# Tuning a minibinder against a bacterial Rieske protein

Target, a bacterial Rieske (2Fe-2S) protein: MSAEGRRYVVARVHELPPGARKLVTIERREIGVFNVGGEFFALRNRCPHQGASLCAGRLVPVVQSRAPGDHKMGDQTLLQCPWHGWEFDIRDGQSWCDPGRLRVRSYDVEVERGDEVGDSERIVDGLVMGPYRADSYPVAVEDGDVVVRLG

Starting minibinder, 91 residues: LTAENLFVSYDPRNNTLALNSPDGQYDYDPEKGTIFDSSNTTDKKPSPELQAFLKEIHARGVKKAKGPEPVPLDLSDAEKEKLVELLKKLQ

Structure prediction before any mutation:
């Protein structure tokens, strides 16, 4: 109970197919549960920057080019906050920044508002760890149920 | 934790204040009178001074909110400095 946290069934696996997300309220927290390519992740629906509805944001698949000396990150999927565009790794909520896009960020936020940009893969030349971390929660599939653990 | 990196918003969906910074996230629940520390998944009891200040800020959030979306709250530099000072005293 306390060591593993409190268990909550949020969906049957087949009710949350790849690409789907579901918002649930558990213990006074709104949590987004995501199926990304058959893997399940859960983030709090709250951007740690200024408290926007993070899980209303767009998922952006990112592929990094290799650079000498860089730690290999592999492919990531970032969840983009709808207010100021901070991007958070769907797995653990850690924010990451693309230094090549910093100077046009405010432009992109105004132009790309809402439903303009699709799920196109973004290729980046390395990411820099950002200062924010969204709350994330363990998710597992147990007997055909998607289970989130809090605590 | 500094006044420059502290942001406060009101979440009408659960009637809480969100206190956000790179060092951590906190939620003030006026019904419980407690602050939830997201990093430790625990509730903490604010000092009487902090609770009075948070109740005032919460009332501003209730007044500003127009729908279910969280709303940012504009605090003066002096208010942010006071809030940071009081938050640093949390156990």
């Amino acid at each position: 109970m306390s060591a593993e946290g409190r268990r909550y069934v949020v969906a049957r696996v087949h009710e949350l197919p790849p690409g789907a997300r579901k918002l649930v309220t558990i213990e006074r927290r709104e949590i987004g549960v995501f199926n990304v390519g058959g893997e399940f992740f859960a983030l709090r629906n709250r951007c740690p920057h200024q408290g926007a509805s993070l899980c209303a944001g767009r998922l952006v698949p990112v592929v990094q080019s290799r650079a000498p000396g860089d730690h290999k990150m592999g492919d990531q999927t970032l969840l983009q906050c709808p207010w100021h565009g901070w991007e958070f790794d769907i797995r653990d909520g850690q924010s990451w920044c693309d230094p090549g896009r910093l100077r046009v960020r405010s432009y992109d936020v105004e132009v790309e508002r809402g439903d303009e940009v699709g799920d196109s893969e973004r290729i980046v030349d390395g990411l820099v760890m950002g200062p924010y971390r969204a709350d994330s929660y363990p998710v597992a599939v147990e007997d055909g149920d998607v289970v989130v653990r809090l605590g | 934790l500094t006044a420059e990196n502290l942001f406060v918003s009101y979440d009408p969906r659960n009637n809480t204040l969100a206190l956000n910074s790179p060092d951590g996230q906190y939620d003030y629940d006026p019904e419980k009178g407690t602050i939830f520390d997201s990093s430790n998944t625990t509730d903490k009891k604010p000092s009487p001074e902090l609770q009075a200040f948070l109740k005032e800020i919460h009332a501003r959030g209730v007044k500003k909110a127009k729908g279910p979306e969280p709303v940012p709250l504009d605090l003066s530099d002096a208010e942010k400095e006071k809030l940071v000072e009081l938050l640093k005293k949390l156990q």

The target site is mostly loops, including R28, the stretch from N45 to S53, W83, P131, Y132 and D135, with T25, R29, E30 and R44 on strands. Nothing here has been made or tested: all structures and binding outcomes are computed. Each variant mutates the incumbent, the best binder so far. The starting design has no reliable docked position.

## 1. N20Y

Is predicted binding better after N20Y?

Result: No, it is worse. Tyrosine puts a bulky ring on the binder's second strand. Neither version docks convincingly, so contacts cannot explain the drop.

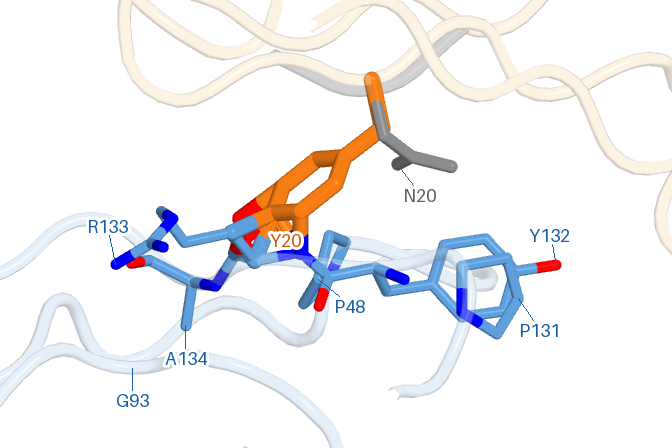
N20Y, with the old binder laid onto the new pose, the old side chain gray, the new one orange, and target residues including P48, P131 and Y132 blue. Only one of the repeated predictions is pictured each time, with dashes for its possible hydrogen bonds; only those that persist from model to model count as bonds in the text.

## 2. N14L+T34V

Would swapping the incumbent for N14L+T34V improve our modelled hit?

Result: Yes, greatly, and both mutations carry forward. The binder now settles on the target. Its loop residue L14 grazes target T25, R28 and E30, while V34, on strand 4, brushes target R28. Both mutations replace polar groups with hydrocarbon, which may suit the aliphatic stem of that arginine, but neither can be credited alone.

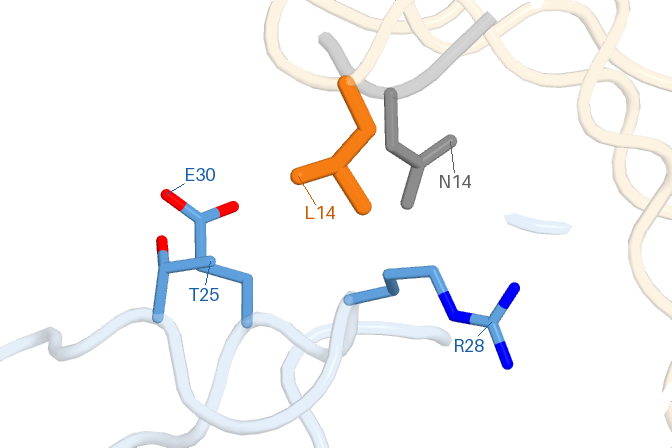
N14L beside target T25, R28 and E30.

## 3. N20E

Is the N20E variant predicted to bind more strongly?

Result: No, it appears far weaker. The incumbent's N20 hydrogen-bonds to target R46. Glutamate might seem a natural partner for arginine, yet the binder loses its reliable placement. Extra length or charge may fit poorly here.

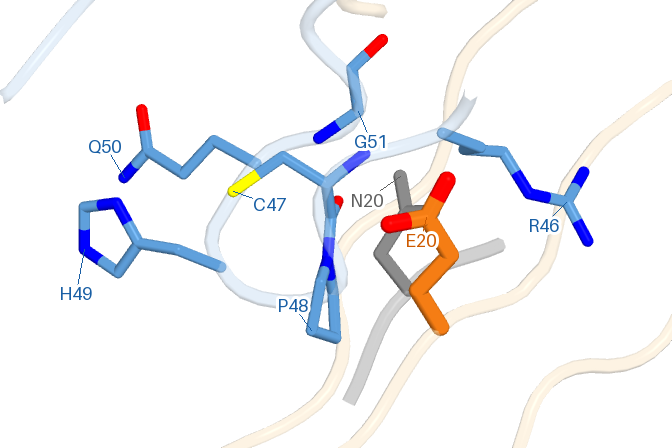
N20E with target residues R46 through G51.

## 4. F36W

Is computed binding better after F36W?

Result: No, it is about the same, and F36 stays. On binder strand 4, either ring lies against target R28. Aromatic faces pair well with arginine, and the larger ring apparently adds little.

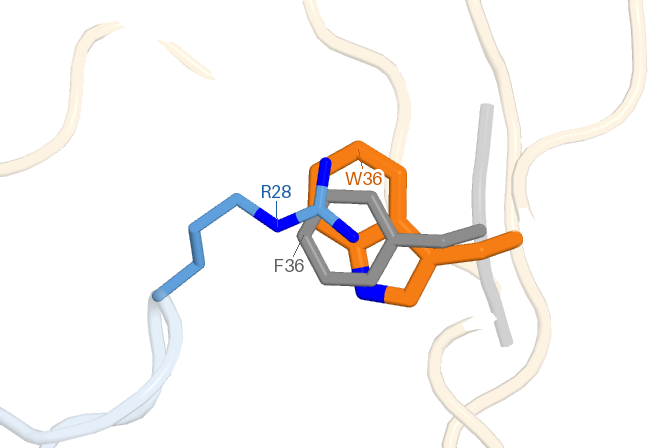
F36W next to target R28.

## 5. T16V

Would adopting T16V improve our predicted hit?

Result: Yes, and it becomes the incumbent. On binder strand 2, T16 has no lasting target contact, whereas V16 lightly touches target R46. Binder P22 loses its packing on target Y132. Trading a hydroxyl for a methyl may suit the arginine's stem or steady the strand.

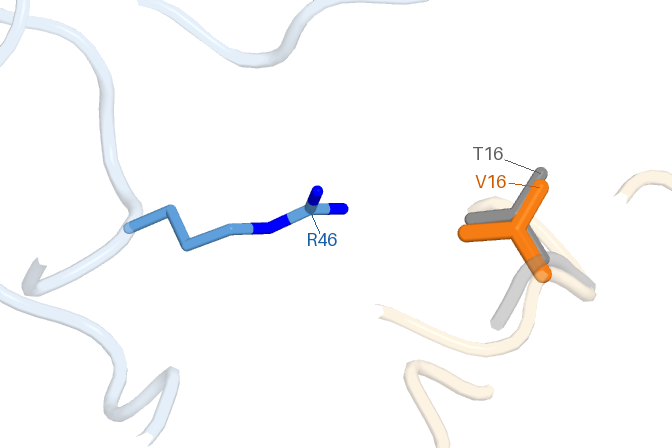
T16V near target R46.

## 6. N20D

Is the N20D variant expected to bind more strongly?

Result: No, it appears much weaker. Binder N20 now skims target R46 through G51. D20 packs on target R46 and P48 and forms a salt bridge with R46, while binder P22, Q25 and Y26 also gain contacts. However, binder E69 loses its hydrogen bond to target S53, and binder P70 leaves target A52.

The new bridge may pull the binder out of register. With tyrosine and both acids faring worse, position 20 seems to prefer a small, neutral side chain.

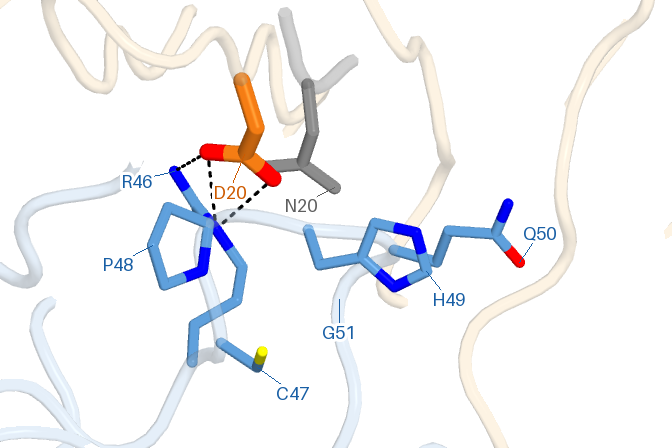
N20D alongside target R46 through G51.

## 7. P72D

Is modelled binding better after P72D?

Result: No, it is worse. Both residues pack on target W83 from a binder loop, and binder Q25 gains contact with target R46. Proline's rigid, nonpolar ring probably suits the tryptophan better than a carboxylate does.

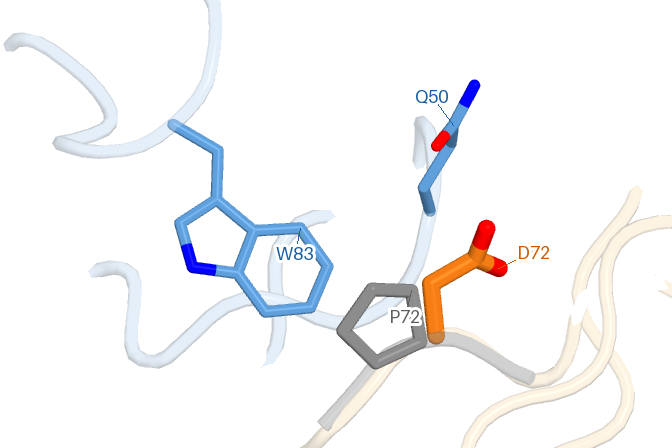
P72D with target Q50 and W83.

## 8. S9E

Would replacing the incumbent with S9E improve our computed hit?

Result: No, it is a large setback. S9, on binder strand 1, sits lightly against target Q50 and G51. With glutamate there, the binder no longer docks convincingly, suggesting little room for a long, charged side chain.

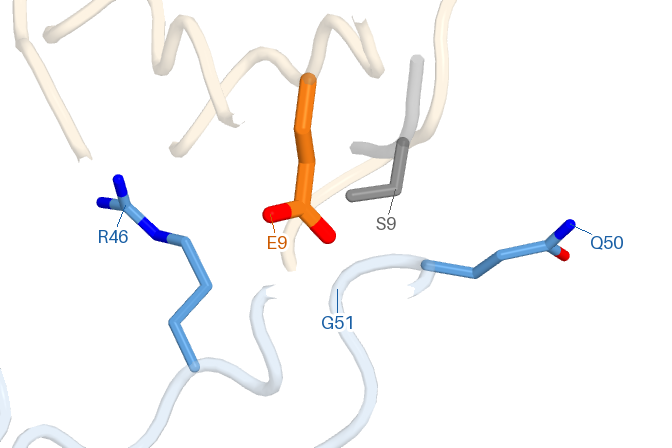
S9E with target R46, Q50 and G51.

## 9. F36E

Is the F36E variant predicted to bind more strongly?

Result: No, it appears weaker. Binder F36 rests on target R28, which glutamate only grazes despite its opposite charge. Binder P70 also leaves target W83. Gains elsewhere, including a salt bridge from binder D11 to target R46, do not compensate. Since tryptophan is tolerated, a broad aromatic face seems to be what matters.

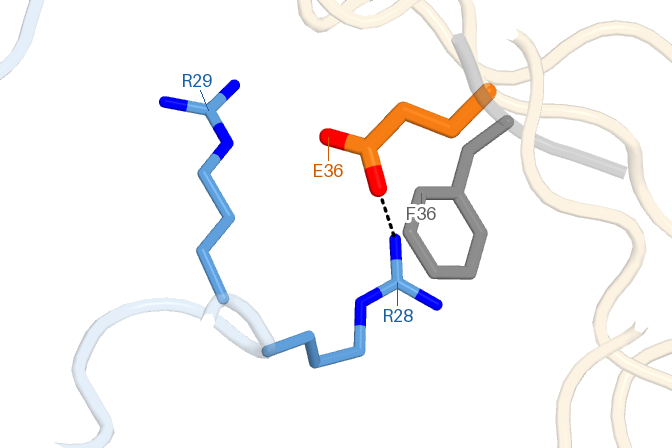
F36E near target R28 and R29.

## 10. R13K+L14D

Is predicted binding better after R13K+L14D?

Result: No, it is far worse. In this binder loop, R13 packs on target E30, forms a salt bridge with it and hydrogen-bonds to target S53. Lysine keeps the charge but only brushes those residues, perhaps because it lacks arginine's forked tip. D14 gives up leucine's light contacts with target T25, R28, E30 and R46. Either mutation, or both, could be responsible.

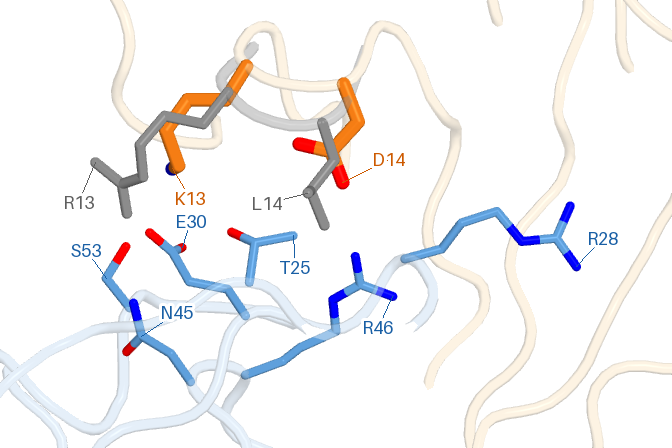
R13K+L14D with target residues including R28, E30, R46 and S53.

## 11. F7G

Would switching to F7G improve our modelled hit?

Result: Yes, and it carries forward. On binder strand 1, F7 presses on target Q50, while glycine just skims target H49 and Q50. Binder S9 gains a hydrogen bond to the backbone of target Q50, binder D11 a salt bridge with target R46, and binder P22 packing on target Y132. Removing the ring may let the strand seat more closely.

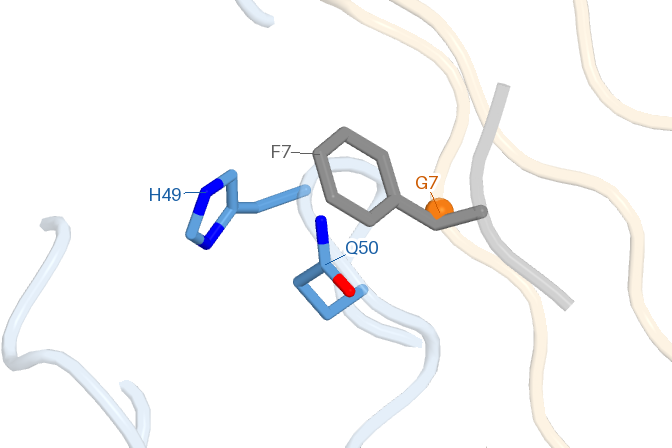
F7G beside target H49 and Q50.

## 12. G33N

Is the G33N variant expected to bind more strongly?

Result: No, it appears comparable, so G33 stays. Neither residue keeps steady contact with the target from binder strand 4. Binder K32 is no longer close to the like-charged target R28, with no evident benefit.

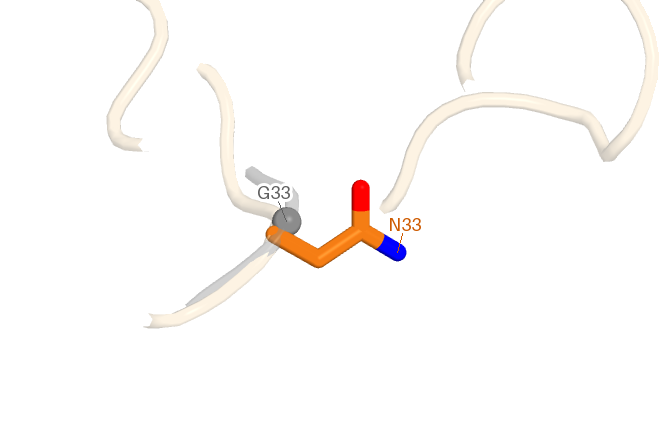
G33N, with no target residue close enough to draw.

## 13. V16E+Q25Y

Is computed binding better after V16E+Q25Y?

Result: No, it is much worse. Binder position 16 trades a light touch on target R46 for one on target R28. On binder strand 3, Q25 packs on target P48. Tyrosine also packs on target R46 and D135 and hydrogen-bonds to their backbones.

Meanwhile, binder D11 loses its salt bridge with target R46, binder S38 its backbone hydrogen bond to target R29, and binder P70 its packing on target A52. The interface may be shifting, but the two mutations' effects cannot be separated.

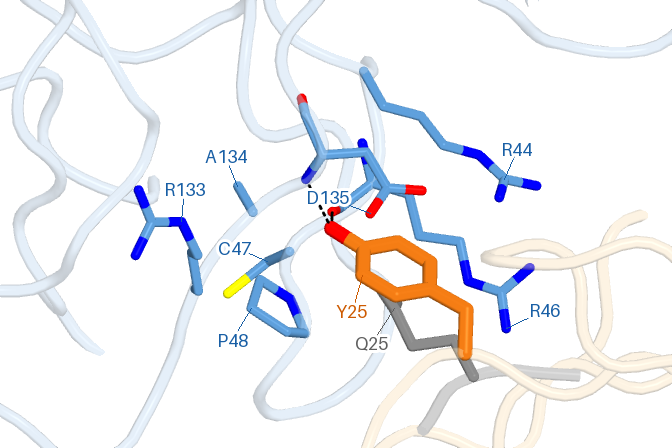
Q25Y with target residues including R46, P48 and D135.

## 14. Q25N

Would taking Q25N over the incumbent improve our predicted hit?

Result: No, it is a setback. The shorter amide still packs on target P48 and adds a hydrogen bond to target D135. Binder L14 and D37 also gain contacts, with target R28 and R29 respectively. These changes do not explain the decline.

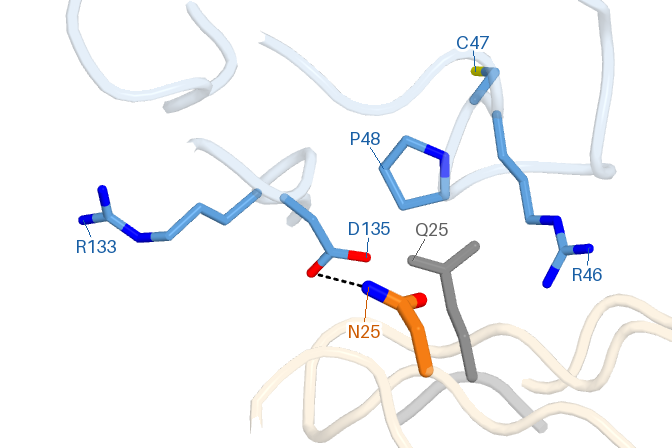
Q25N with target residues including P48 and D135.

## 15. V8R

Is the V8R variant predicted to bind more strongly?

Result: No, it appears weaker. On binder strand 1, valine brushes target Q50, whereas arginine hydrogen-bonds to it. Binder S9 shifts its hydrogen bond from the backbone of target Q50 to that of G51 and packs on target W83. Binder D11 loses its bridge to target R46, and binder P22 leaves target Y132. The long side chain seems to undo the seating seen with F7G.

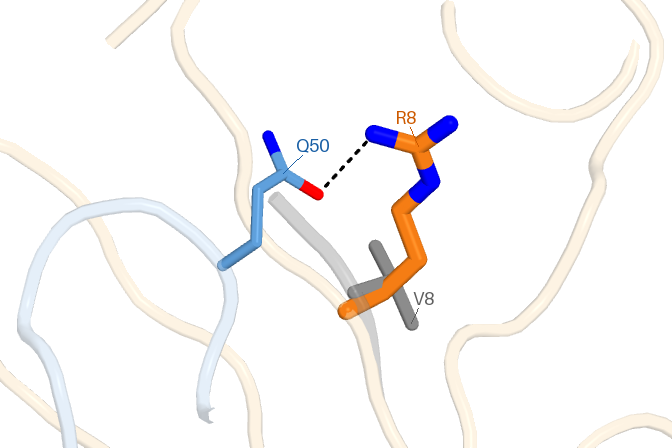
V8R beside target Q50.

## The final design

The best design is F7G+N14L+T16V+T34V. It has a confidently modelled interface and is predicted to bind far better than the start.

Final sequence: LTAENLGVSYDPRLNVLALNSPDGQYDYDPEKGVIFDSSNTTDKKPSPELQAFLKEIHARGVKKAKGPEPVPLDLSDAEKEKLVELLKKLQ

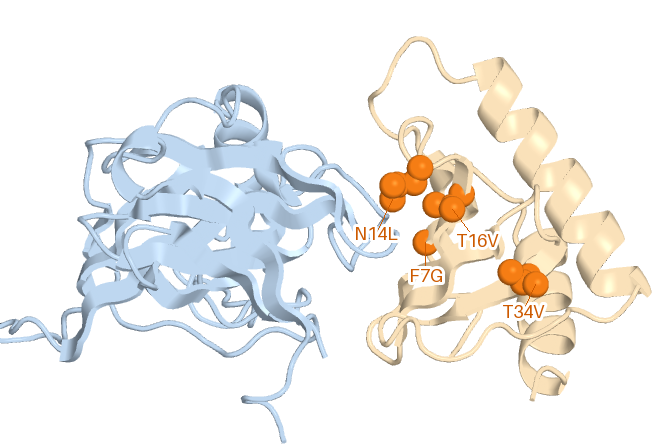
The final complex, with the target pale blue, the binder pale orange and side chains that differ from the start as orange spheres.

## What this target wants

The predictions favor small binder residues along the target's P48 to G51 loop: glycine at 7, valine at 8, serine at 9 and neutral asparagine at 20. Glutamine is preferred at 25, against target P48.

Near target R28 and R46, they favor an aromatic ring at binder position 36, valine at 16, and the nonpolar pair L14 and V34. Binder P70 and P72 cover target W83, and binder P22 rests on target Y132.

The modelled salt bridges join binder R13 to target E30, binder D11 to target R46, binder D27 to target R44 and R46, and binder D43 to target R28. Keeping them looks sensible, although none is tested alone.

The predictions argue against acids at binder positions 9, 20, 36 and 72, and against bulk at 7, 8 and 20. Even beside the target's arginines, an added acid is no sure gain, and a new bond can cost contacts elsewhere.